# Designing a minibinder against an ABM domain-containing protein

The target is an ABM domain-containing protein from Sphingomonadaceae.

Target sequence: MMVNMKMALGMAAALAMAAPAAAAEYDGVVAHILAKPGKRDALIDAMRPLVAMKGCIDLVIAKDSQNEDGIWLTEIWASKQLHEEAAKGEVFTKALVNMRPLMVSIDQNYKTVPVFGTRLK

Starting binder sequence: LEELIEEARELFVEAERAYFEEIIEANPNLSPEEVEKIREFFEEEIELANAPDEEFLEELEFLISIDEFIPGMGDDIEPVRETYEELLEELA

Computed backbone of the complex, before any changes:
């Protein structure tokens, strides 16, 4: 008998007490933004600094091919907490000041839970 | 309906001020010039609470749409959201 009851319980207890490091669940956004007429390119330029937000794994800004004022955006965040921190951060706040005058609305806004992707492994 | 709109105006102002204060607290390294630009932005947003009802309701809807885009703001605007949802029911 290479393993006894006390050794087996100790190993099981150690495994149960050695909880895996909590992996933060990814946080995602898919949104559609309407720019003011003629202001879409300016709004996209105002959005460019957002790539520097801490905790943002990926940010894709795309022109809507079916609406000349529309912008599709996809965000992938390492965690909801990092996303919330970025929303109060300097990078986002400075961009928002420049973006807001060029925006009409965020007319579609979907919270997602990214499962996998090229940058998520 | 009129009472709900007036309540929404007050809550809108409170939410915008609370969000501004959180931003300033979270970013102590902002220069005085940067703080002033952010303050001016929020002061302009707050002034929209004095707009005629139709214009204000458009700004209120925009604030609600931003909440889903900007997580963490939701704690500040939850009362505004509840009042907005009541307004939508009255208008339906």

All structures and binding outcomes described here are computational predictions rather than measurements.

## The binder's loops and the end of helix 3

Round 1 introduces N27D into the starting binder, which is predicted to bind worse as a result. N27, in the loop after helix 1, hydrogen-bonds to the backbone of target K88 and E90 and rests against G89 and E90. Aspartate cannot donate a side-chain hydrogen bond and would bring negative charge near E90. These are plausible causes, but the mutant's placement is too uncertain to confirm them. The starting design remains the current lead.

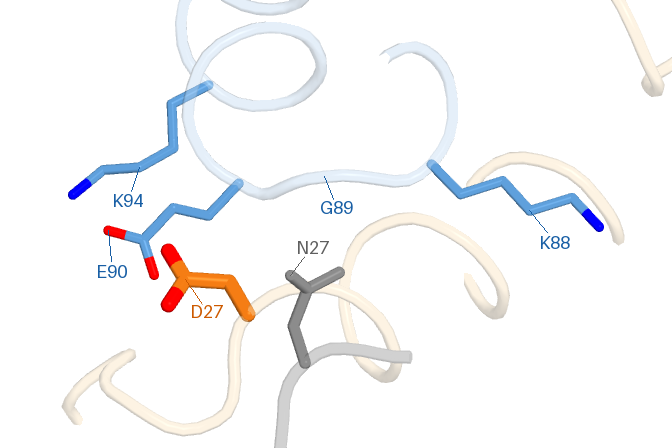
N27D near target K88, G89 and E90, with the old side chain in gray, the new one in orange and target residues in blue. These views use one predicted model apiece and draw its polar contacts as dashes; the text counts only contacts that most of the models share.

Round 2 makes F69M in helix 3, and the design is predicted to bind far better. F69 lies against target L73, F92 and I106. Methionine keeps L73 and I106, gives up F92 and forms a backbone hydrogen bond to H83. Nearby, binder S65 now meets target I106, and binder I70 reaches H83 and A86. A flexible nonpolar chain probably fits this hydrophobic surface more easily than a rigid ring, letting its neighbors settle. F69M is carried forward in the current lead.

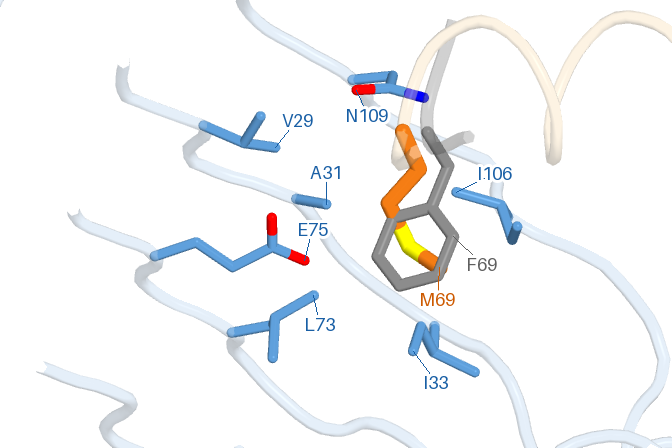
F69M with target A31, L73, E75 and I106.

With L30N, in round 3, the binder is predicted to bind far worse. L30 leans from its loop onto target E90, whereas asparagine only grazes that residue. Binder I38 also loses contact with target T93. The shorter, polar side chain may deprive the loop of packing that helps position helix 2.

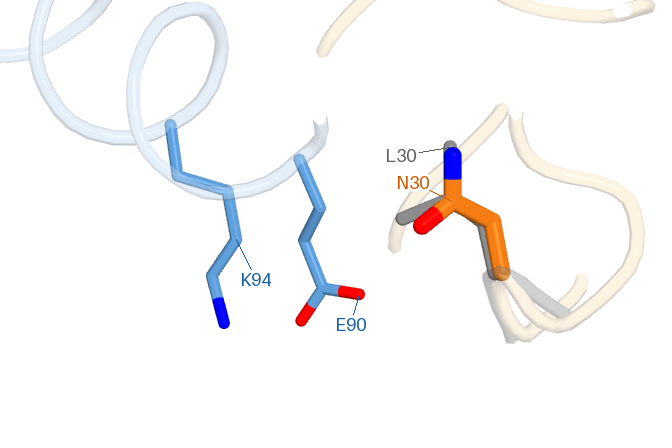
L30N beside target E90 and K94.

Round 4 tests G72A, in the loop after helix 3, and predicted binding is worse. Both glycine and alanine make only marginal contact with target A87 and K88, but binder F62 loses target S105 and binder M69 loses L73. The effect seems indirect: glycine may permit a backbone turn that alanine strains.

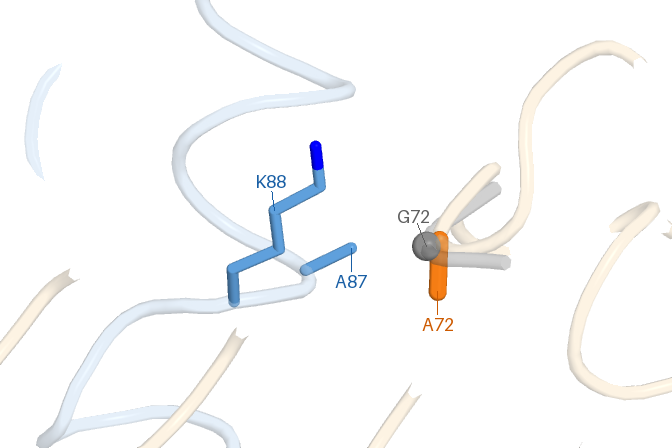
G72A beside target A87 and K88.

## Helix 3 and the target's strands

E68R, the mutation in round 5, is predicted to bind worse than the current lead. Binder E68 only brushes target N109 and K111, and arginine brushes N109 alone. Binder M69 shifts from target L73 toward N109, while the binder's F62 and I70 lose S105 and H83, respectively. A long, positive side chain near target K111 may nudge the helix out of place.

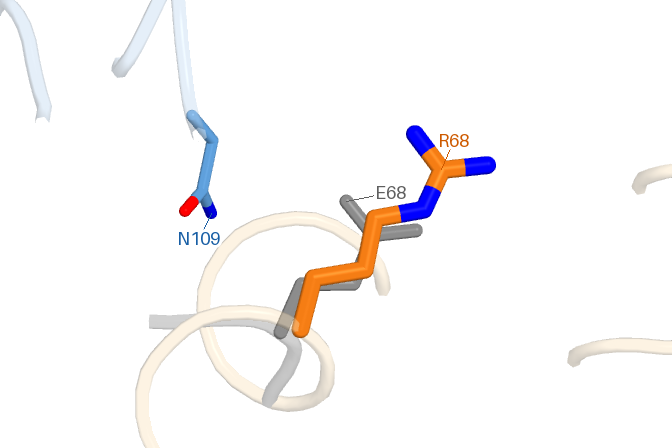
E68R beside target N109.

Round 6 replaces the binder's methionine with M69K and is predicted to bind far worse. Lysine still touches target L73 and forms a salt bridge with E75, but the I106 contact and the backbone hydrogen bond to H83 disappear. Binder I66 and I70 also lose packing. Burying a charge among nonpolar residues probably costs more than the salt bridge repays, so flexibility alone does not appear sufficient here.

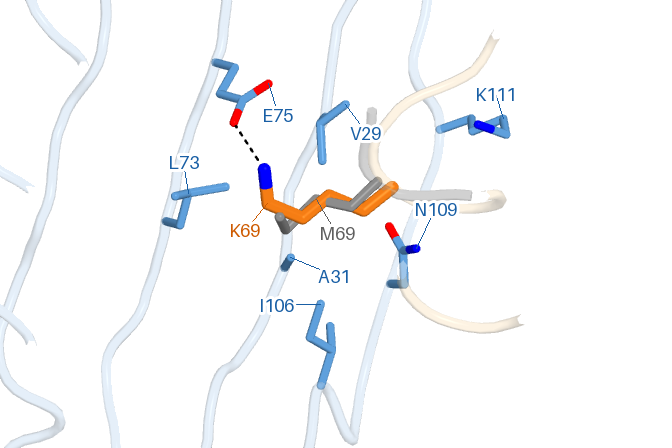
M69K among target L73, E75, I106 and K111.

In round 7, F62Q gives a design predicted to bind far worse. The phenylalanine in helix 3 covers target R100, M103 and S105, while glutamine lies against V104 and S105. Binder L63 and I66 move onto R100, and binder S65 trades its contact with target N109 for a hydrogen bond to the I106 backbone. The rearrangement suggests that a polar amide cannot replace a broad ring against methionine and the hydrocarbon portion of arginine.

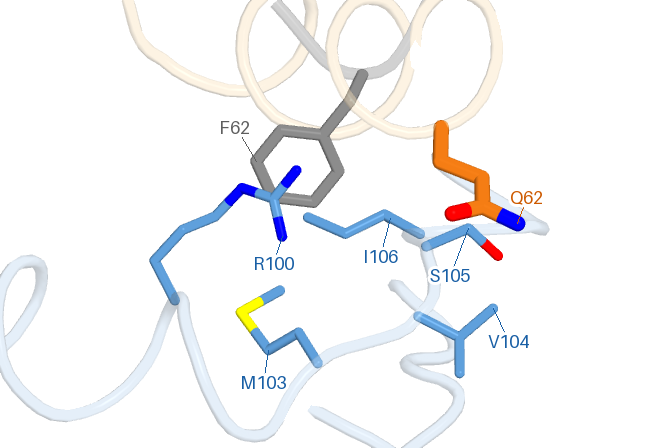
F62Q with target R100, M103, V104 and S105.

## Around target R100

Round 8 enlarges a helix 2 side chain with F41W, and the prediction is for far worse binding. Tryptophan touches target L96, V97 and R100, just as phenylalanine does. Elsewhere, however, binder E22 loses target K88, and binder M69 and I70 both lose their contacts with H83. The larger ring may lever the binder away from other parts of the surface.

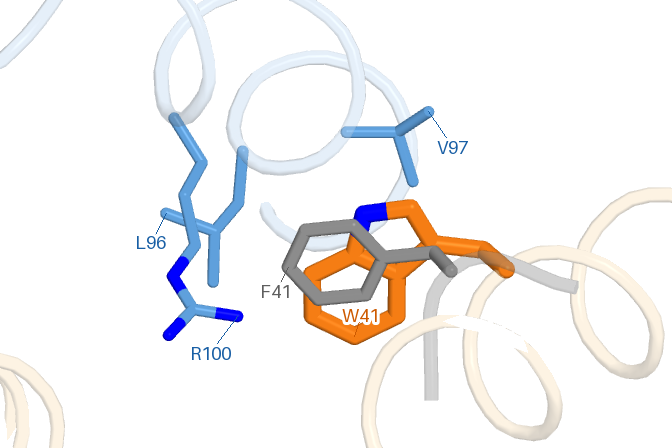
F41W against target L96, V97 and R100.

The binder carrying E59Y, in round 9, is predicted to bind far worse. E59 in helix 3 forms a salt bridge with target R100, which neutral tyrosine cannot reproduce. Losing that charge pair is a reasonable explanation, although the mutant has no reliable modelled position from which to read new contacts.

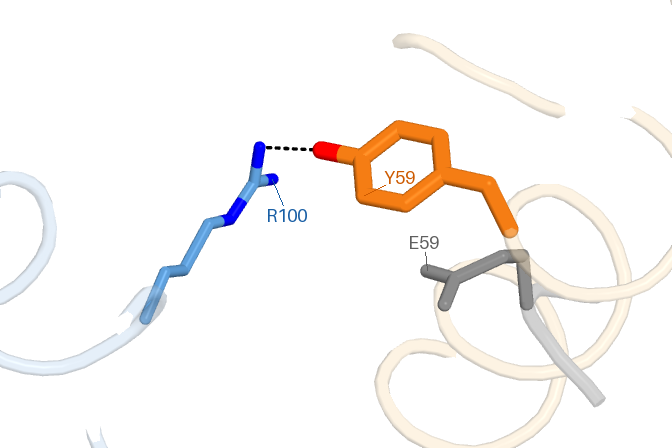
E59Y near target R100.

## Beside target N109

Round 10 tries E68S, which is predicted to bind about as well as the current lead. Like glutamate, serine only skims target N109 and K111, though binder I70 loses target A86. Together with E68R, this suggests that the negative charge is dispensable, even if a long positive side chain is unwelcome. The mutation is not kept.

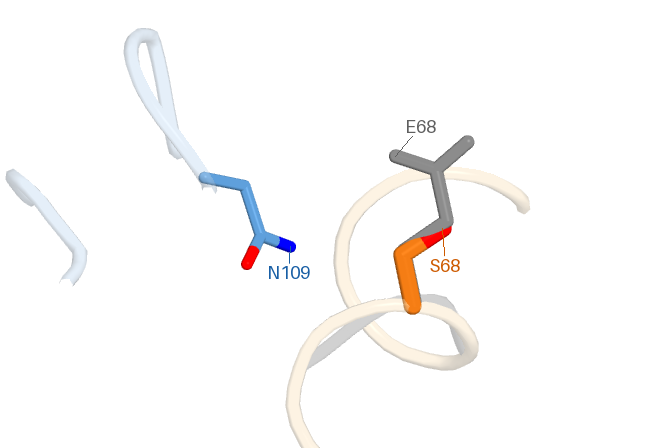
E68S beside target N109.

S65K in round 11 leaves predicted binding essentially unchanged. Lysine preserves the helix 3 serine's packing on target I106 and its backbone hydrogen bond to N109, while binder F62 loses target S105. An interaction made through the backbone needs no particular side chain, which may explain the tolerance. The current lead retains serine.

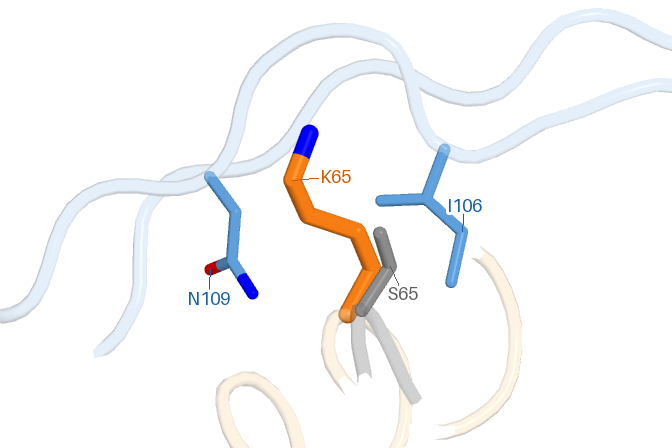
S65K with target I106 and N109.

## Facing the target helix from E90 to R100

Round 12 makes the loop mutation L30F, and the design is predicted to bind worse. Phenylalanine keeps leucine's contact with target E90 and adds K94, while binder E45 forms a salt bridge with target R100. However, binder N27 no longer nestles against G89 and E90. Since asparagine fares worse still at position 30, the loop seems to favor a nonpolar side chain small enough to leave N27 undisturbed.

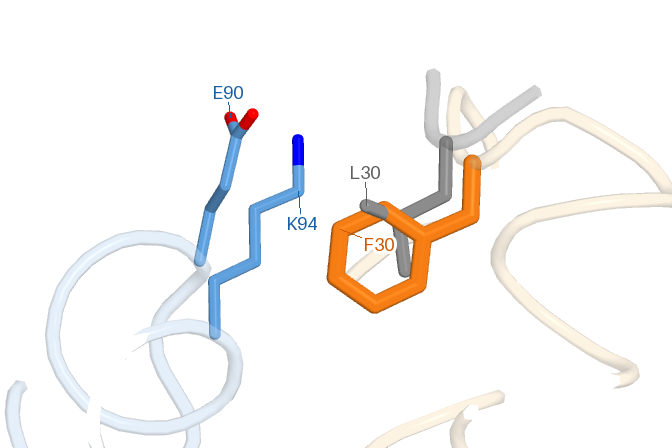
L30F against target E90 and K94.

Reversing a charge in helix 2 with E34R, in round 13, yields far worse predicted binding. Binder E34 lies along target K94 and forms a salt bridge with it, despite sitting near the negative E90. Arginine makes only glancing contact with K94, and binder I70 loses target A86. Exchanging attraction to the lysine for repulsion probably accounts for the decline.

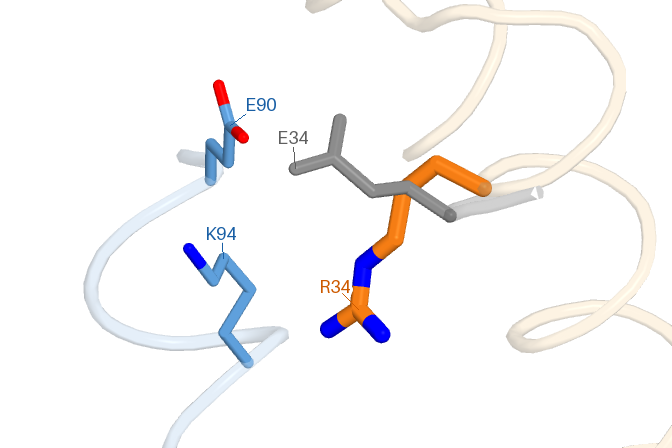
E34R near target E90 and K94.

For I23E in round 14, binding is predicted to be far worse. I23 projects from helix 1 onto target K88 and T93. Although glutamate might seem a natural partner for lysine, isoleucine probably supplies nonpolar packing that a carboxylate cannot. This remains tentative, because the mutant complex cannot be modelled with confidence.

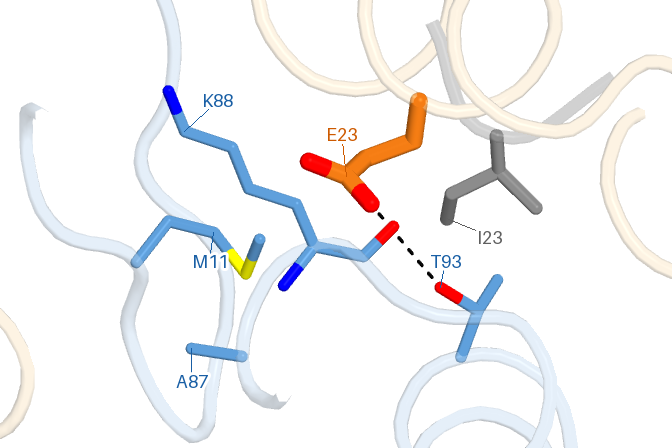
I23E near target A87, K88 and T93.

Round 15 shrinks the helix 2 ring with F41L and is predicted to bind far worse. Leucine still reaches target L96, V97 and R100, and binder E45 gains a salt bridge with R100. Yet binder N27 loses target G89, and binder I70 loses H83 and A86. With both larger and smaller replacements faring poorly, phenylalanine's shape may set the spacing for the wider interface.

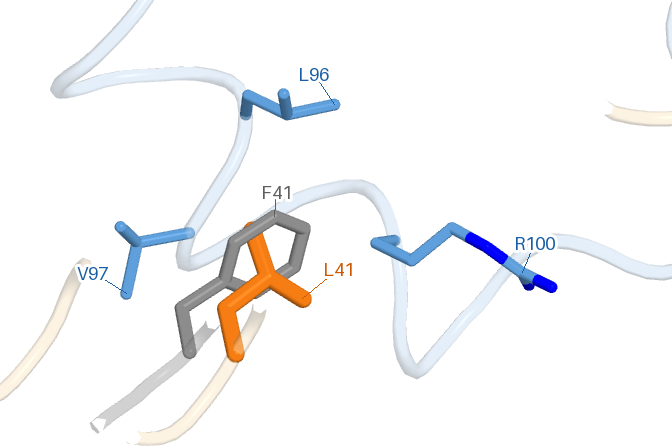
F41L against target L96, V97 and R100.

The E34Q design of round 16 is predicted to bind worse. Glutamine is close to glutamate in size, but it forms no salt bridge and scarcely reaches target E90 or K94. Removing the charge costs less than reversing it, consistent with attraction to K94 outweighing repulsion from E90.

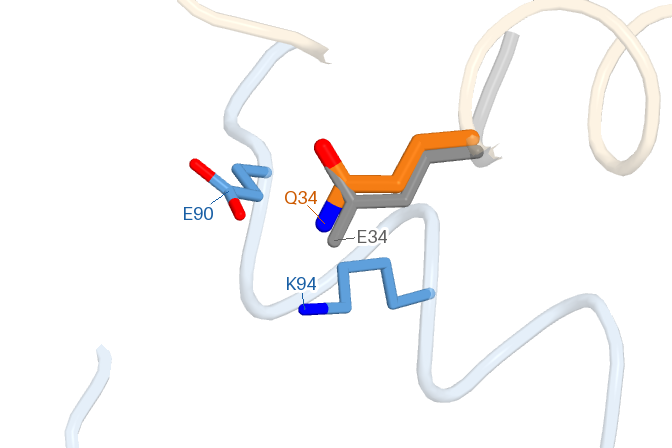
E34Q near target E90 and K94.

Round 17 examines E34Y, which is predicted to bind far worse. Tyrosine rests on target K94 and hydrogen-bonds to its backbone, but these contacts apparently do not make up for the salt bridge. Every replacement tried at binder position 34 removes the negative charge, and none matches glutamate. The contacts do not explain why tyrosine fares worse than glutamine.

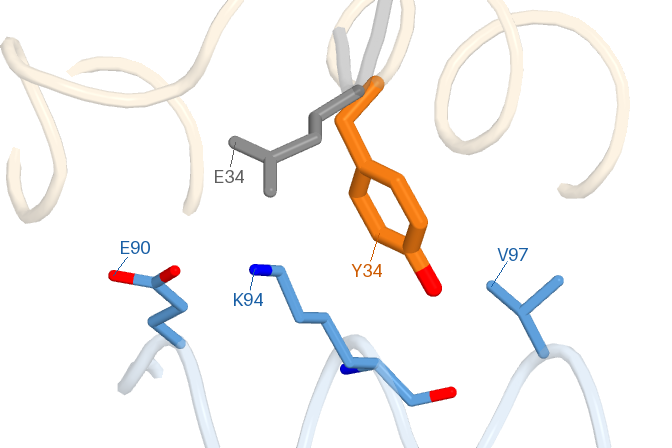
E34Y with target E90, K94 and V97.

## The loop after helix 3

Round 18 introduces I70Y, and the binder is predicted to bind better. I70 contacts target H83, A86, A87 and F92. Tyrosine keeps A87 and F92, exchanges H83 and A86 for M53 and E75, and hydrogen-bonds to E75. Binder F62 loses target S105. The ring probably fills more of the nonpolar space while its hydroxyl satisfies the glutamate, which it can do without the charge that M69K introduces. I70Y joins the current lead.

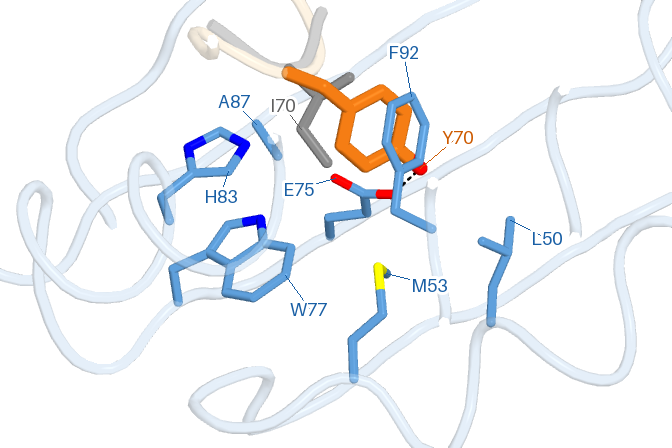
I70Y among target M53, E75, H83, A87 and F92.

## The complex as a whole

The best design overall is F69M/I70Y. It has a confidently modelled interface and is predicted to bind far better than the starting binder.

Final binder sequence: LEELIEEARELFVEAERAYFEEIIEANPNLSPEEVEKIREFFEEEIELANAPDEEFLEELEFLISIDEMYPGMGDDIEPVRETYEELLEELA

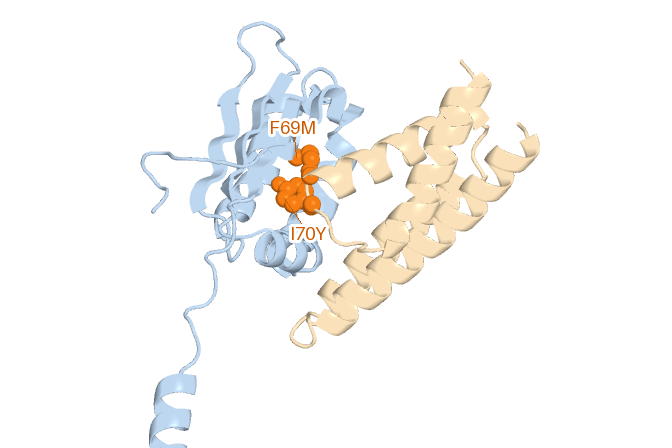
The whole final complex, with the target in pale blue, the binder in pale orange and the F69M/I70Y side chains as orange spheres.

## What the target wants from a binder

The predictions favor a flexible, nonpolar methionine at binder position 69, against target A31, L73 and I106. Beside it, they favor tyrosine at position 70, packing against target M53, A87 and F92 and hydrogen-bonding to E75. Phenylalanine is preferred both at binder position 41, over target L96, V97 and R100, and at position 62, over R100 and M103.

Around these hydrophobic contacts, the predictions favor acidic partners for the target's basic residues: binder E34 for K94 and binder E59 for R100. The target's K88 to T93 stretch is best served by the binder's nonpolar I23 and L30 and by the neutral amide of N27. Glycine is preferred to alanine at binder position 72, while position 65 tolerates lysine and position 68 tolerates serine.

The changes predicted to weaken binding include charge at binder positions 23, 27 and 69, arginine at 68, polar replacements at 30 and 62, resizing at 30 or 41, and removal of either acidic partner. A new contact is not enough on its own: the predictions favor side chains that fit their own site while leaving the rest of the binder well seated.